Engineer: The target is a DNA-binding MarR family transcriptional regulator from Chelatococcus: MTCNDTFLSEIFDVARLIRAHADRRAREHGMSRAQWIILLKLDQQPGLSQQELADLIEVEPISIGRLVDRLADRGLVERRRDPKDRRVWRLHLLPAAEPILRTVLAYRKALLETVTEGIPEEALADLSRTLLTIKNNLAADMPRMRRTADEG
The starting minibinder is: SLWEHMLRASLEDFKRDDDIYSDEIRQNRIQLVEKLLAGEGTEEDVDRFFEVLERSYRQFFHNFLNN

In silico complex, binder last:
Amino acid sequence: MTCNDTFLSEIFDVARLIRAHADRRAREHGMSRAQWIILLKLDQQPGLSQQELADLIEVEPISIGRLVDRLADRGLVERRRDPKDRRVWRLHLLPAAEPILRTVLAYRKALLETVTEGIPEEALADLSRTLLTIKNNLAADMPRMRRTADEG
Amino acid sequence: SLWEHMLRASLEDFKRDDDIYSDEIRQNRIQLVEKLLAGEGTEEDVDRFFEVLERSYRQFFHNFLNN
Repeated sequence: MTCNDTFLSEIFDVARLIRAHADRRAREHGMSRAQWIILLKLDQQPGLSQQELADLIEVEPISIGRLVDRLADRGLVERRRDPKDRRVWRLHLLPAAEPILRTVLAYRKALLETVTEGIPEEALADLSRTLLTIKNNLAADMPRMRRTADEG
Repeated sequence: SLWEHMLRASLEDFKRDDDIYSDEIRQNRIQLVEKLLAGEGTEEDVDRFFEVLERSYRQFFHNFLNN
């Protein structure tokens, strides 16, 4: 049996489907995946500025402002002035966000159970080792491609 | 082919209503993929596609699952 014709598309498809699963689940709770990510980040790092948050989750500053406005309108996040620089607004979770965070954390835990259902632990360990080998093969080859790195 | 599969799947994903990016950014991504599917893309367009794709998946996997 050979898997060499299709395994690359399966890697792409699995990553895509995991993200789509999270999108759908967030919508079932009246939220977006992006809003869930913002709540998670502010739980870990209270007091991030909008610019720091945008940089951290790699979205455009104008996009993050709209998402934060929506969360603030829902009473989930508030802006507070930085005590050392009054021109900077810092983002903090409000108590209403706490039950939503419990939902997001529970979903994240359950996601692995959903994805691995019916797969023996030995098979998962073998898969992880195989994927690491593929990553290492690609990383070892990257120096030959350095002449084109300035294009990105 | 893998290339065409990636383009078509990405187009489907970009067309979904997703509030993480503005409508302008989303439309620009759709137009990029449509250009590539039509065989009209430059090497720069290919590079932009892979940059967009990498950012989109890293944004989710790094920020959602890596906590």

Analyst: Every structure here, and every gain, loss or lack of change in binding, is a computed estimate rather than a measurement.

Engineer: What does A9->G + Y57->F do to the binder?

Analyst: It is predicted to improve binding, and becomes the parent. A9 rests against target F12 and R16, whereas glycine makes a backbone hydrogen bond to that arginine. In helix 3, F57 keeps tyrosine's contacts with target F12, A15, R16 and R19, so the hydroxyl seems dispensable. Binder D19 loses its salt bridge to target R70. Either change could account for the gain.

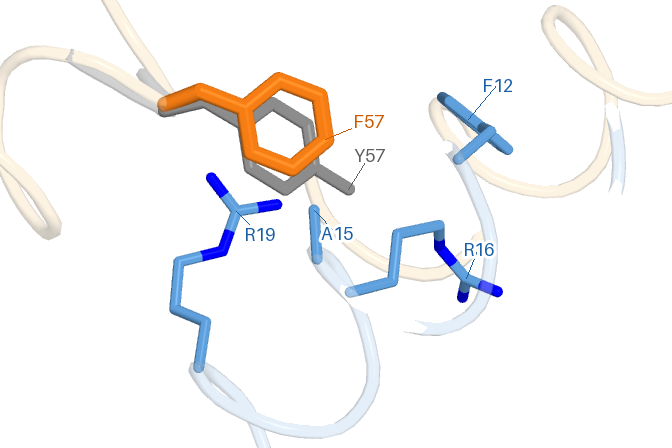
Y57->F beside target F12, A15, R16 and R19, with the old side chain gray, the new one orange and target residues blue. Here and below, any dashes link polar atoms that lie close in one sampled model; the text follows the consensus of the predictions, so the two can differ.

Engineer: And W3->F + E51->D + L65->I on top of that?

Analyst: Predicted affinity increases, making this the parent. Positions 3 and 51 have no lasting target contact before or after. L65 lies against target R108, while isoleucine only grazes I18, R108 and L111. Binder D19 regains its salt bridge, and Y21 loses a backbone hydrogen bond to target R66. These contacts don't clearly explain the improvement.

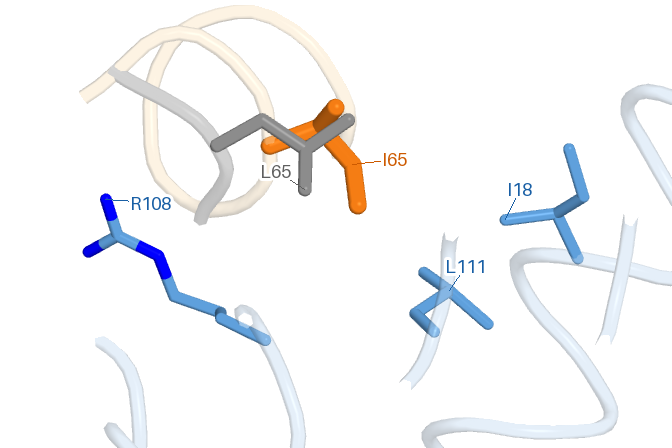
L65->I with target I18, R108 and L111.

Engineer: How does M6->Q + E12->F + F61->L fare?

Analyst: Computed binding goes down sharply, and no reliable complex emerges. In the parent, M6 covers target F12, E12 pairs with target R16, and F61 sits on target A15 and I18. Making the first polar, uncharging the second and shrinking the third could each hurt.

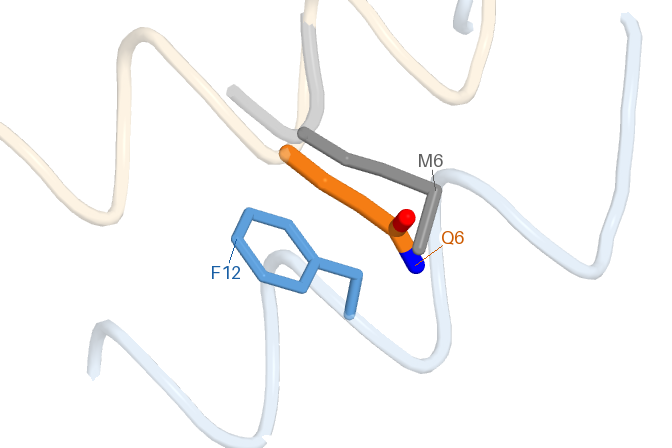
M6->Q next to target F12.

Engineer: What about G9->P + L53->I + S56->W?

Analyst: That mutant underperforms in silico. Proline touches target F12 and R16 but lacks glycine's backbone hydrogen bond, and may strain helix 1. I53 loses leucine's contact with target F12. W56 leans on target R19 where serine hydrogen-bonds to it. The salt bridges from binder E12 to target R16 and binder D13 to target R19 also go, suggesting that packing is a poor substitute for polar partners at these arginines.

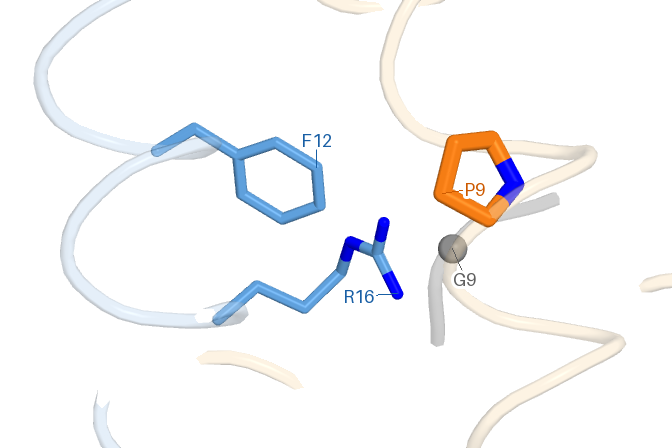
G9->P beside target F12 and R16.

Engineer: Suppose the binder gets E12->Q + R16->A + F64->H.

Analyst: That is predicted to be severely damaging, with no trustworthy binding arrangement. Alanine removes a positive charge near the target's own R16, but glutamine gives up the salt bridge to it. The parent's F64 nestles among target W36, I37, L40, V104, Y107 and R108, a largely hydrophobic pocket that probably suits polar histidine poorly.

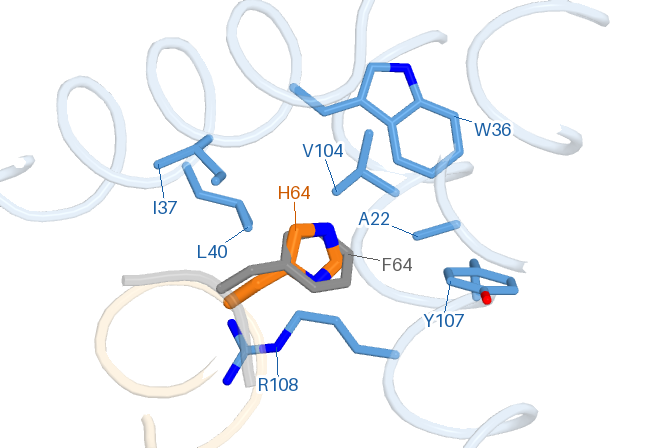
F64->H among target W36, I37, L40, V104, Y107 and R108.

Engineer: What happens with I25->T + F60->M + N67->P?

Analyst: Predicted affinity decreases. T25 adds a hydrogen bond to target E60 where isoleucine only packs. M60 retains the ring's contacts with target I18, R19 and R33 but misses A22. P67 settles against target R108, which asparagine only brushes. Binder F57 also comes away from target R19, so looser packing there may outweigh the new bond.

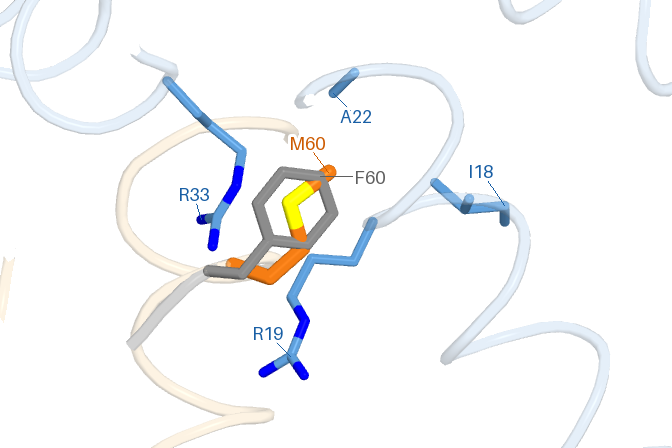
F60->M with target I18, R19, A22 and R33.

Engineer: And E12->Q + Y21->F + F57->P?

Analyst: It is predicted to impair binding greatly, and the binder's placement becomes uncertain. The parent's Y21 only skims target E58, V59, E60 and S63. Likelier causes are losing the salt bridge to target R16 and replacing the well-packed F57 ring with proline, which tends to break helices.

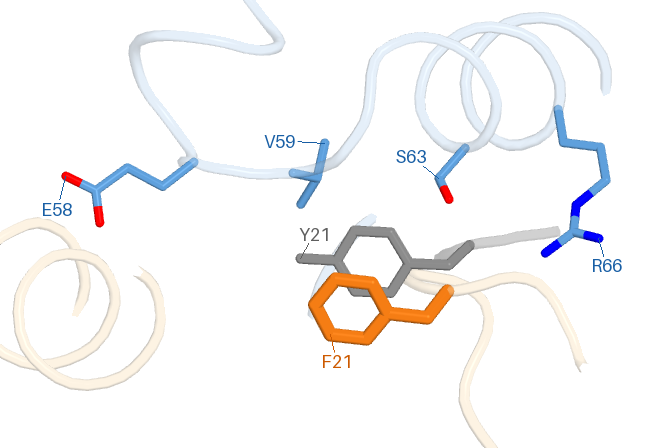
Y21->F near target E58, V59, S63 and R66.

Engineer: How about F57->Y + N63->H?

Analyst: Computed binding goes down. The restored tyrosine keeps target A15, R16 and R19 but loses F12. N63 hydrogen-bonds to target K41 and touches I37 and I57; histidine keeps I57 and bonds to the backbone of target L56 instead. Binder R55 gains a salt bridge to target E60, but loop residues D19 and I20 lose hydrogen bonds to target S32 and S63.

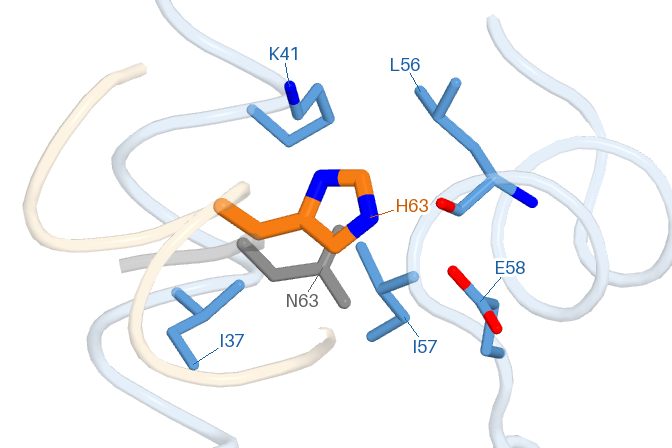
N63->H with target I37, K41, L56, I57 and E58.

Engineer: What do you get from L2->E + N63->L + F64->L?

Analyst: Predicted affinity decreases steeply, and the binder shifts on the target. E2 trades leucine's packing on target L8 and S9 for a hydrogen bond to the S9 backbone. L64 leaves the aromatic pocket for target I18, while L63 moves from target K41 toward R33 and W36. Binder H5 and S56 lose their holds on target F12 and R19. The F64 ring may be what keeps helix 3 in register.

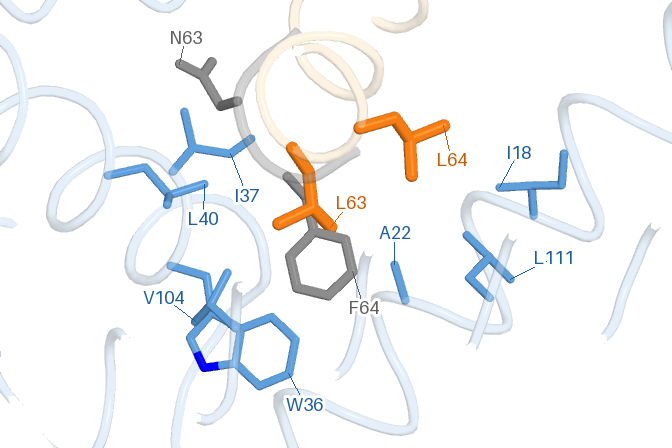
N63->L + F64->L, with the old binder laid onto the new pose, near target I18, W36, I37, L40 and V104.

Engineer: And R58->M + F60->L?

Analyst: This pair underperforms badly in silico, yielding no dependable complex. Methionine cannot reproduce the salt bridge from binder R58 to target E58, and leucine offers less surface than the ring spanning target I18, R19, A22 and R33. Both losses may matter.

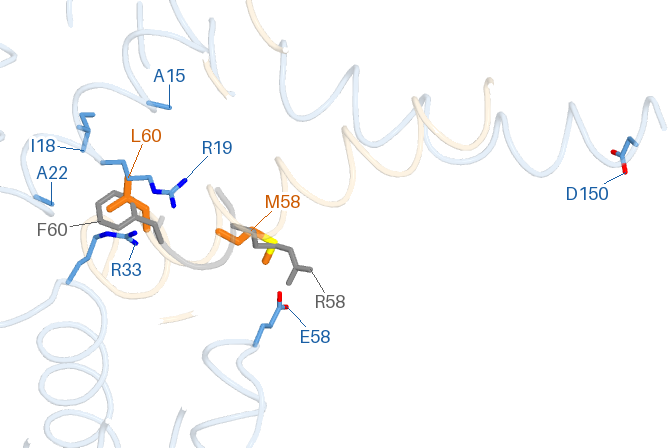
F60->L + R58->M near target I18, R19, A22, R33 and E58.

Engineer: What about M6->L + Y21->F + F60->L?

Analyst: It is predicted to be highly damaging. L6 still covers target F12, and position 21 remains a glancing contact. L60 holds target I18 and R19 but reaches neither A22 nor R33, and binder D19 loses its bonds to target S32 and R70. With R58 intact here, suspicion falls on F60->L, though it is never tested alone.

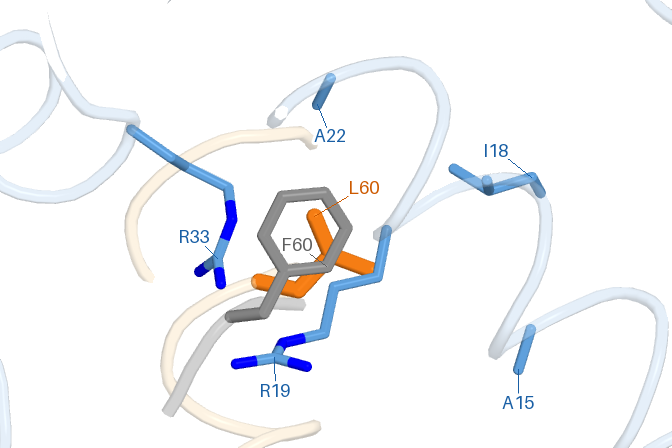
F60->L with target A15, I18, R19, A22 and R33.

Engineer: How does G9->Q + R58->N compare with the parent?

Analyst: Computed binding falls a long way. Q9 packs against target F12 and R16 and hydrogen-bonds to the arginine, but binder E12 loses its salt bridge there, perhaps through crowding. N58, short and neutral, hardly reaches target E58, so that charge pair goes too.

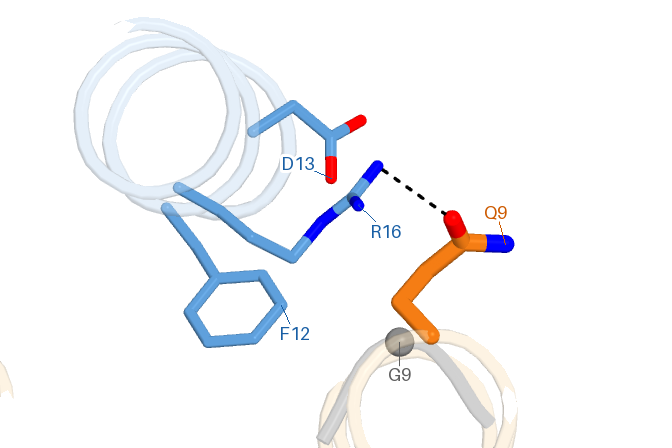
G9->Q beside target F12, D13 and R16.

Engineer: And M6->R + D19->N + F57->L?

Analyst: That is predicted to impair binding severely, with no convincing docked structure. Arginine puts charge where methionine meets target F12, and leucine removes the neighbouring ring. The parent's D19 hydrogen-bonds to target S32, touches L67 and pairs with R70; asparagine has a similar shape but cannot form that salt bridge.

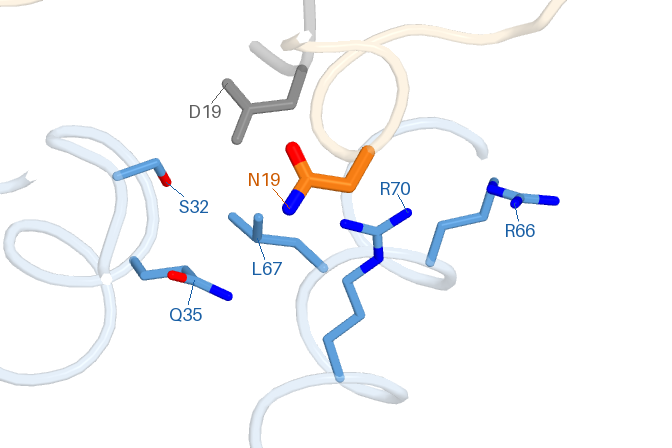
D19->N near target S32, R66, L67 and R70.

Engineer: What does H5->K + S22->D + N63->H give?

Analyst: Predicted affinity decreases. K5 turns histidine's hydrogen bond with target D13 into a salt bridge but gives up target F12. D22 touches target I62 in place of serine's backbone bond to S63. H63 again swaps target K41 for the L56 backbone, and binder I20 again loses its bond to target S63, hinting that histidine here unsettles the loop.

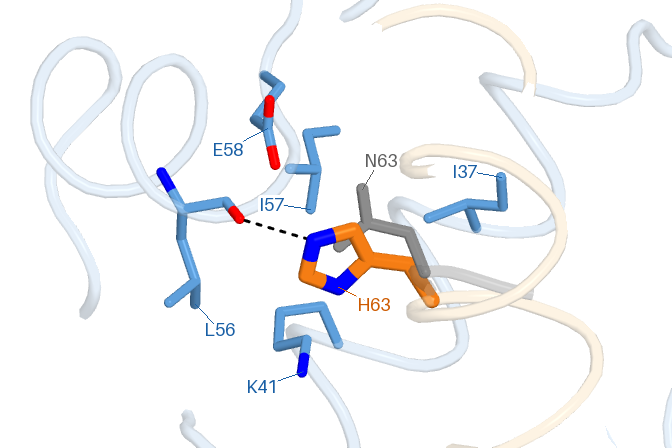
N63->H alongside target I37, K41, L56 and I57.

Engineer: How about F57->M + F60->I?

Analyst: The mutant strongly underperforms in silico. M57 keeps target F12 and A15 but loses R16 and R19, and binder I60 retains only target R19. The salt bridge from binder D19 to target R70 also disappears. Flat rings can lie along arginine side chains, and these aliphatic replacements apparently cover too little.

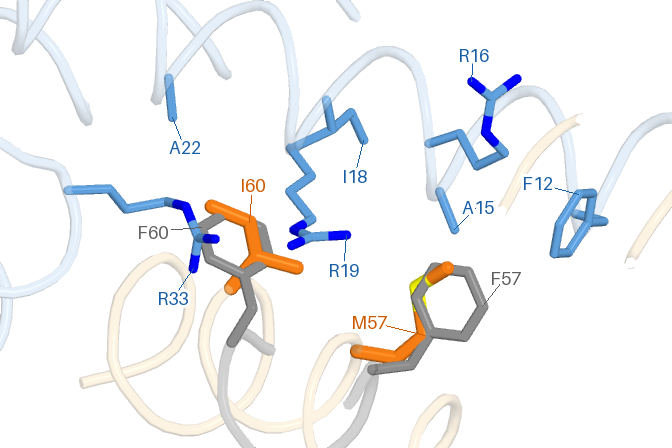
F60->I + F57->M with target F12, A15, R16, I18, R19, A22 and R33.

Engineer: And H5->L + I20->V + F61->Y?

Analyst: Computed binding goes down substantially. L5 just grazes target S9, losing histidine's packing on F12 and hydrogen bond to D13. V20 keeps target A34 but not the backbone bond to S63. Y61 preserves the ring's contacts with target A15 and I18 and adds a bond to the A15 backbone, so the visible losses lie mainly with the other changes.

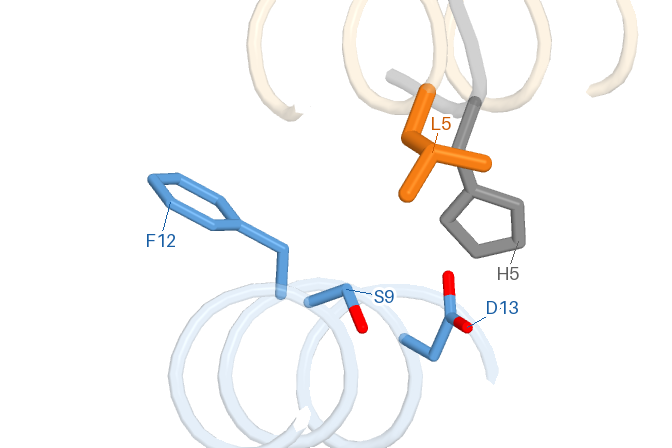
H5->L beside target S9, F12 and D13.

Engineer: What about L2->I + I25->V + I65->F?

Analyst: It is predicted to be advantageous, and becomes the parent. I2 keeps leucine's contacts with target L8 and S9, and V25 stays against target E60. F65 packs properly against target I18, R108 and L111, which isoleucine only grazes. Filling that space is the likeliest explanation, although no mutant isolates it.

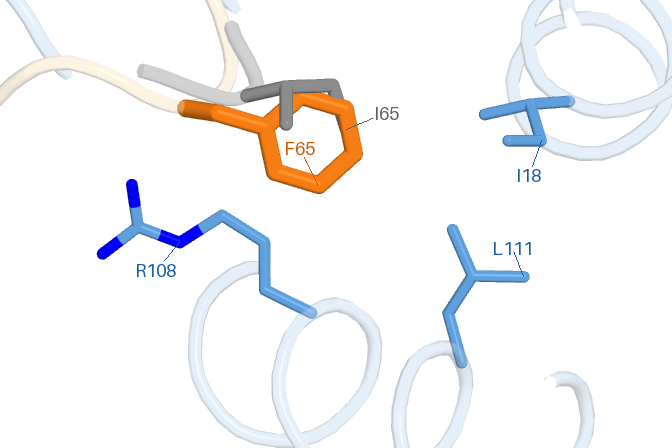
I65->F with target I18, R108 and L111.

Engineer: And I20->T + S56->R + F61->M?

Analyst: Predicted affinity decreases markedly. T20 keeps target A34 but loses V59 and the backbone bond to S63. R56 replaces serine's hydrogen bond to target R19 with a nearby like charge, and M61 scarcely touches target I18 and loses A15. Binder F57 also pulls away from target R16 and R19, consistent with repulsion and weaker packing.

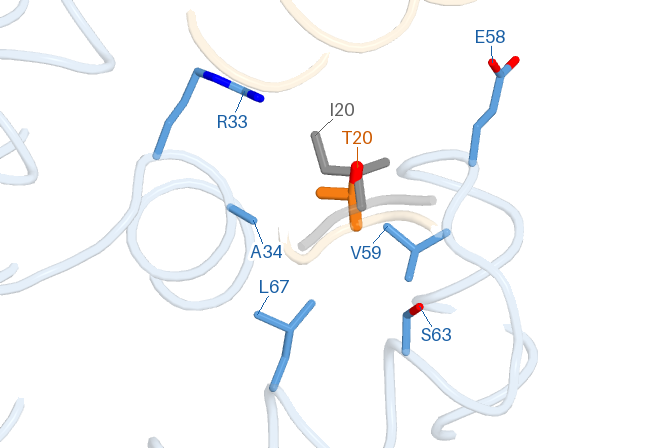
I20->T near target A34, V59 and S63.

Engineer: Which design comes out best overall?

Analyst: The one carrying L2->I + W3->F + A9->G + I25->V + E51->D + Y57->F + L65->F, the last by way of isoleucine. Its predicted binding is far better than the start's, and its modelled interface is confident. The sequence is: SIFEHMLRGSLEDFKRDDDIYSDEVRQNRIQLVEKLLAGEGTEEDVDRFFDVLERSFRQFFHNFFNN

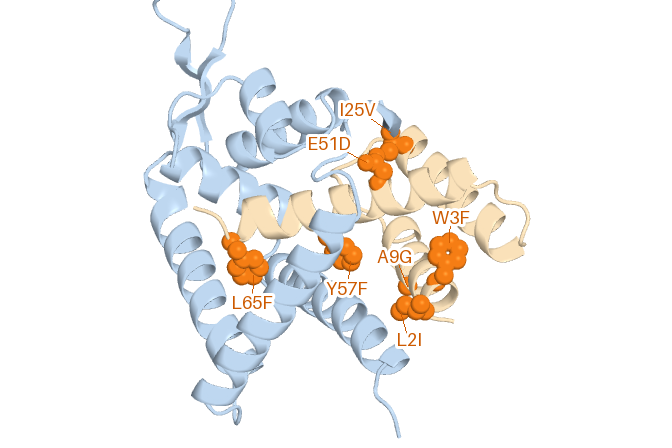
The final complex, with the target pale blue, the binder pale orange and side chains that differ from the start as orange spheres.

Engineer: So what does this target want from a binder?

Analyst: The predictions favor phenylalanines along helix 3: F57 over target F12 and the arginines R16 and R19, F60 and F61 around target I18, F64 in the pocket by target W36 and Y107, and F65 toward target L111. Binder H5, M6 and L53 complete the cover on target F12, with glycine leaving room at position 9.

Around that core they favor acidic E12, D13 and D19 facing target R16, R19 and R70, and basic R58 facing target E58. Small polar S56 suits target R19, I20 suits target A34 and V59, and N63 fits beside target K41 and I57.

They disfavor shrinking the rings, neutralizing the salt bridges, putting proline in the helices, and adding bulk at 9 or 56 or positive charge near target R19. Because the changes come in groups, each single-position preference remains an inference.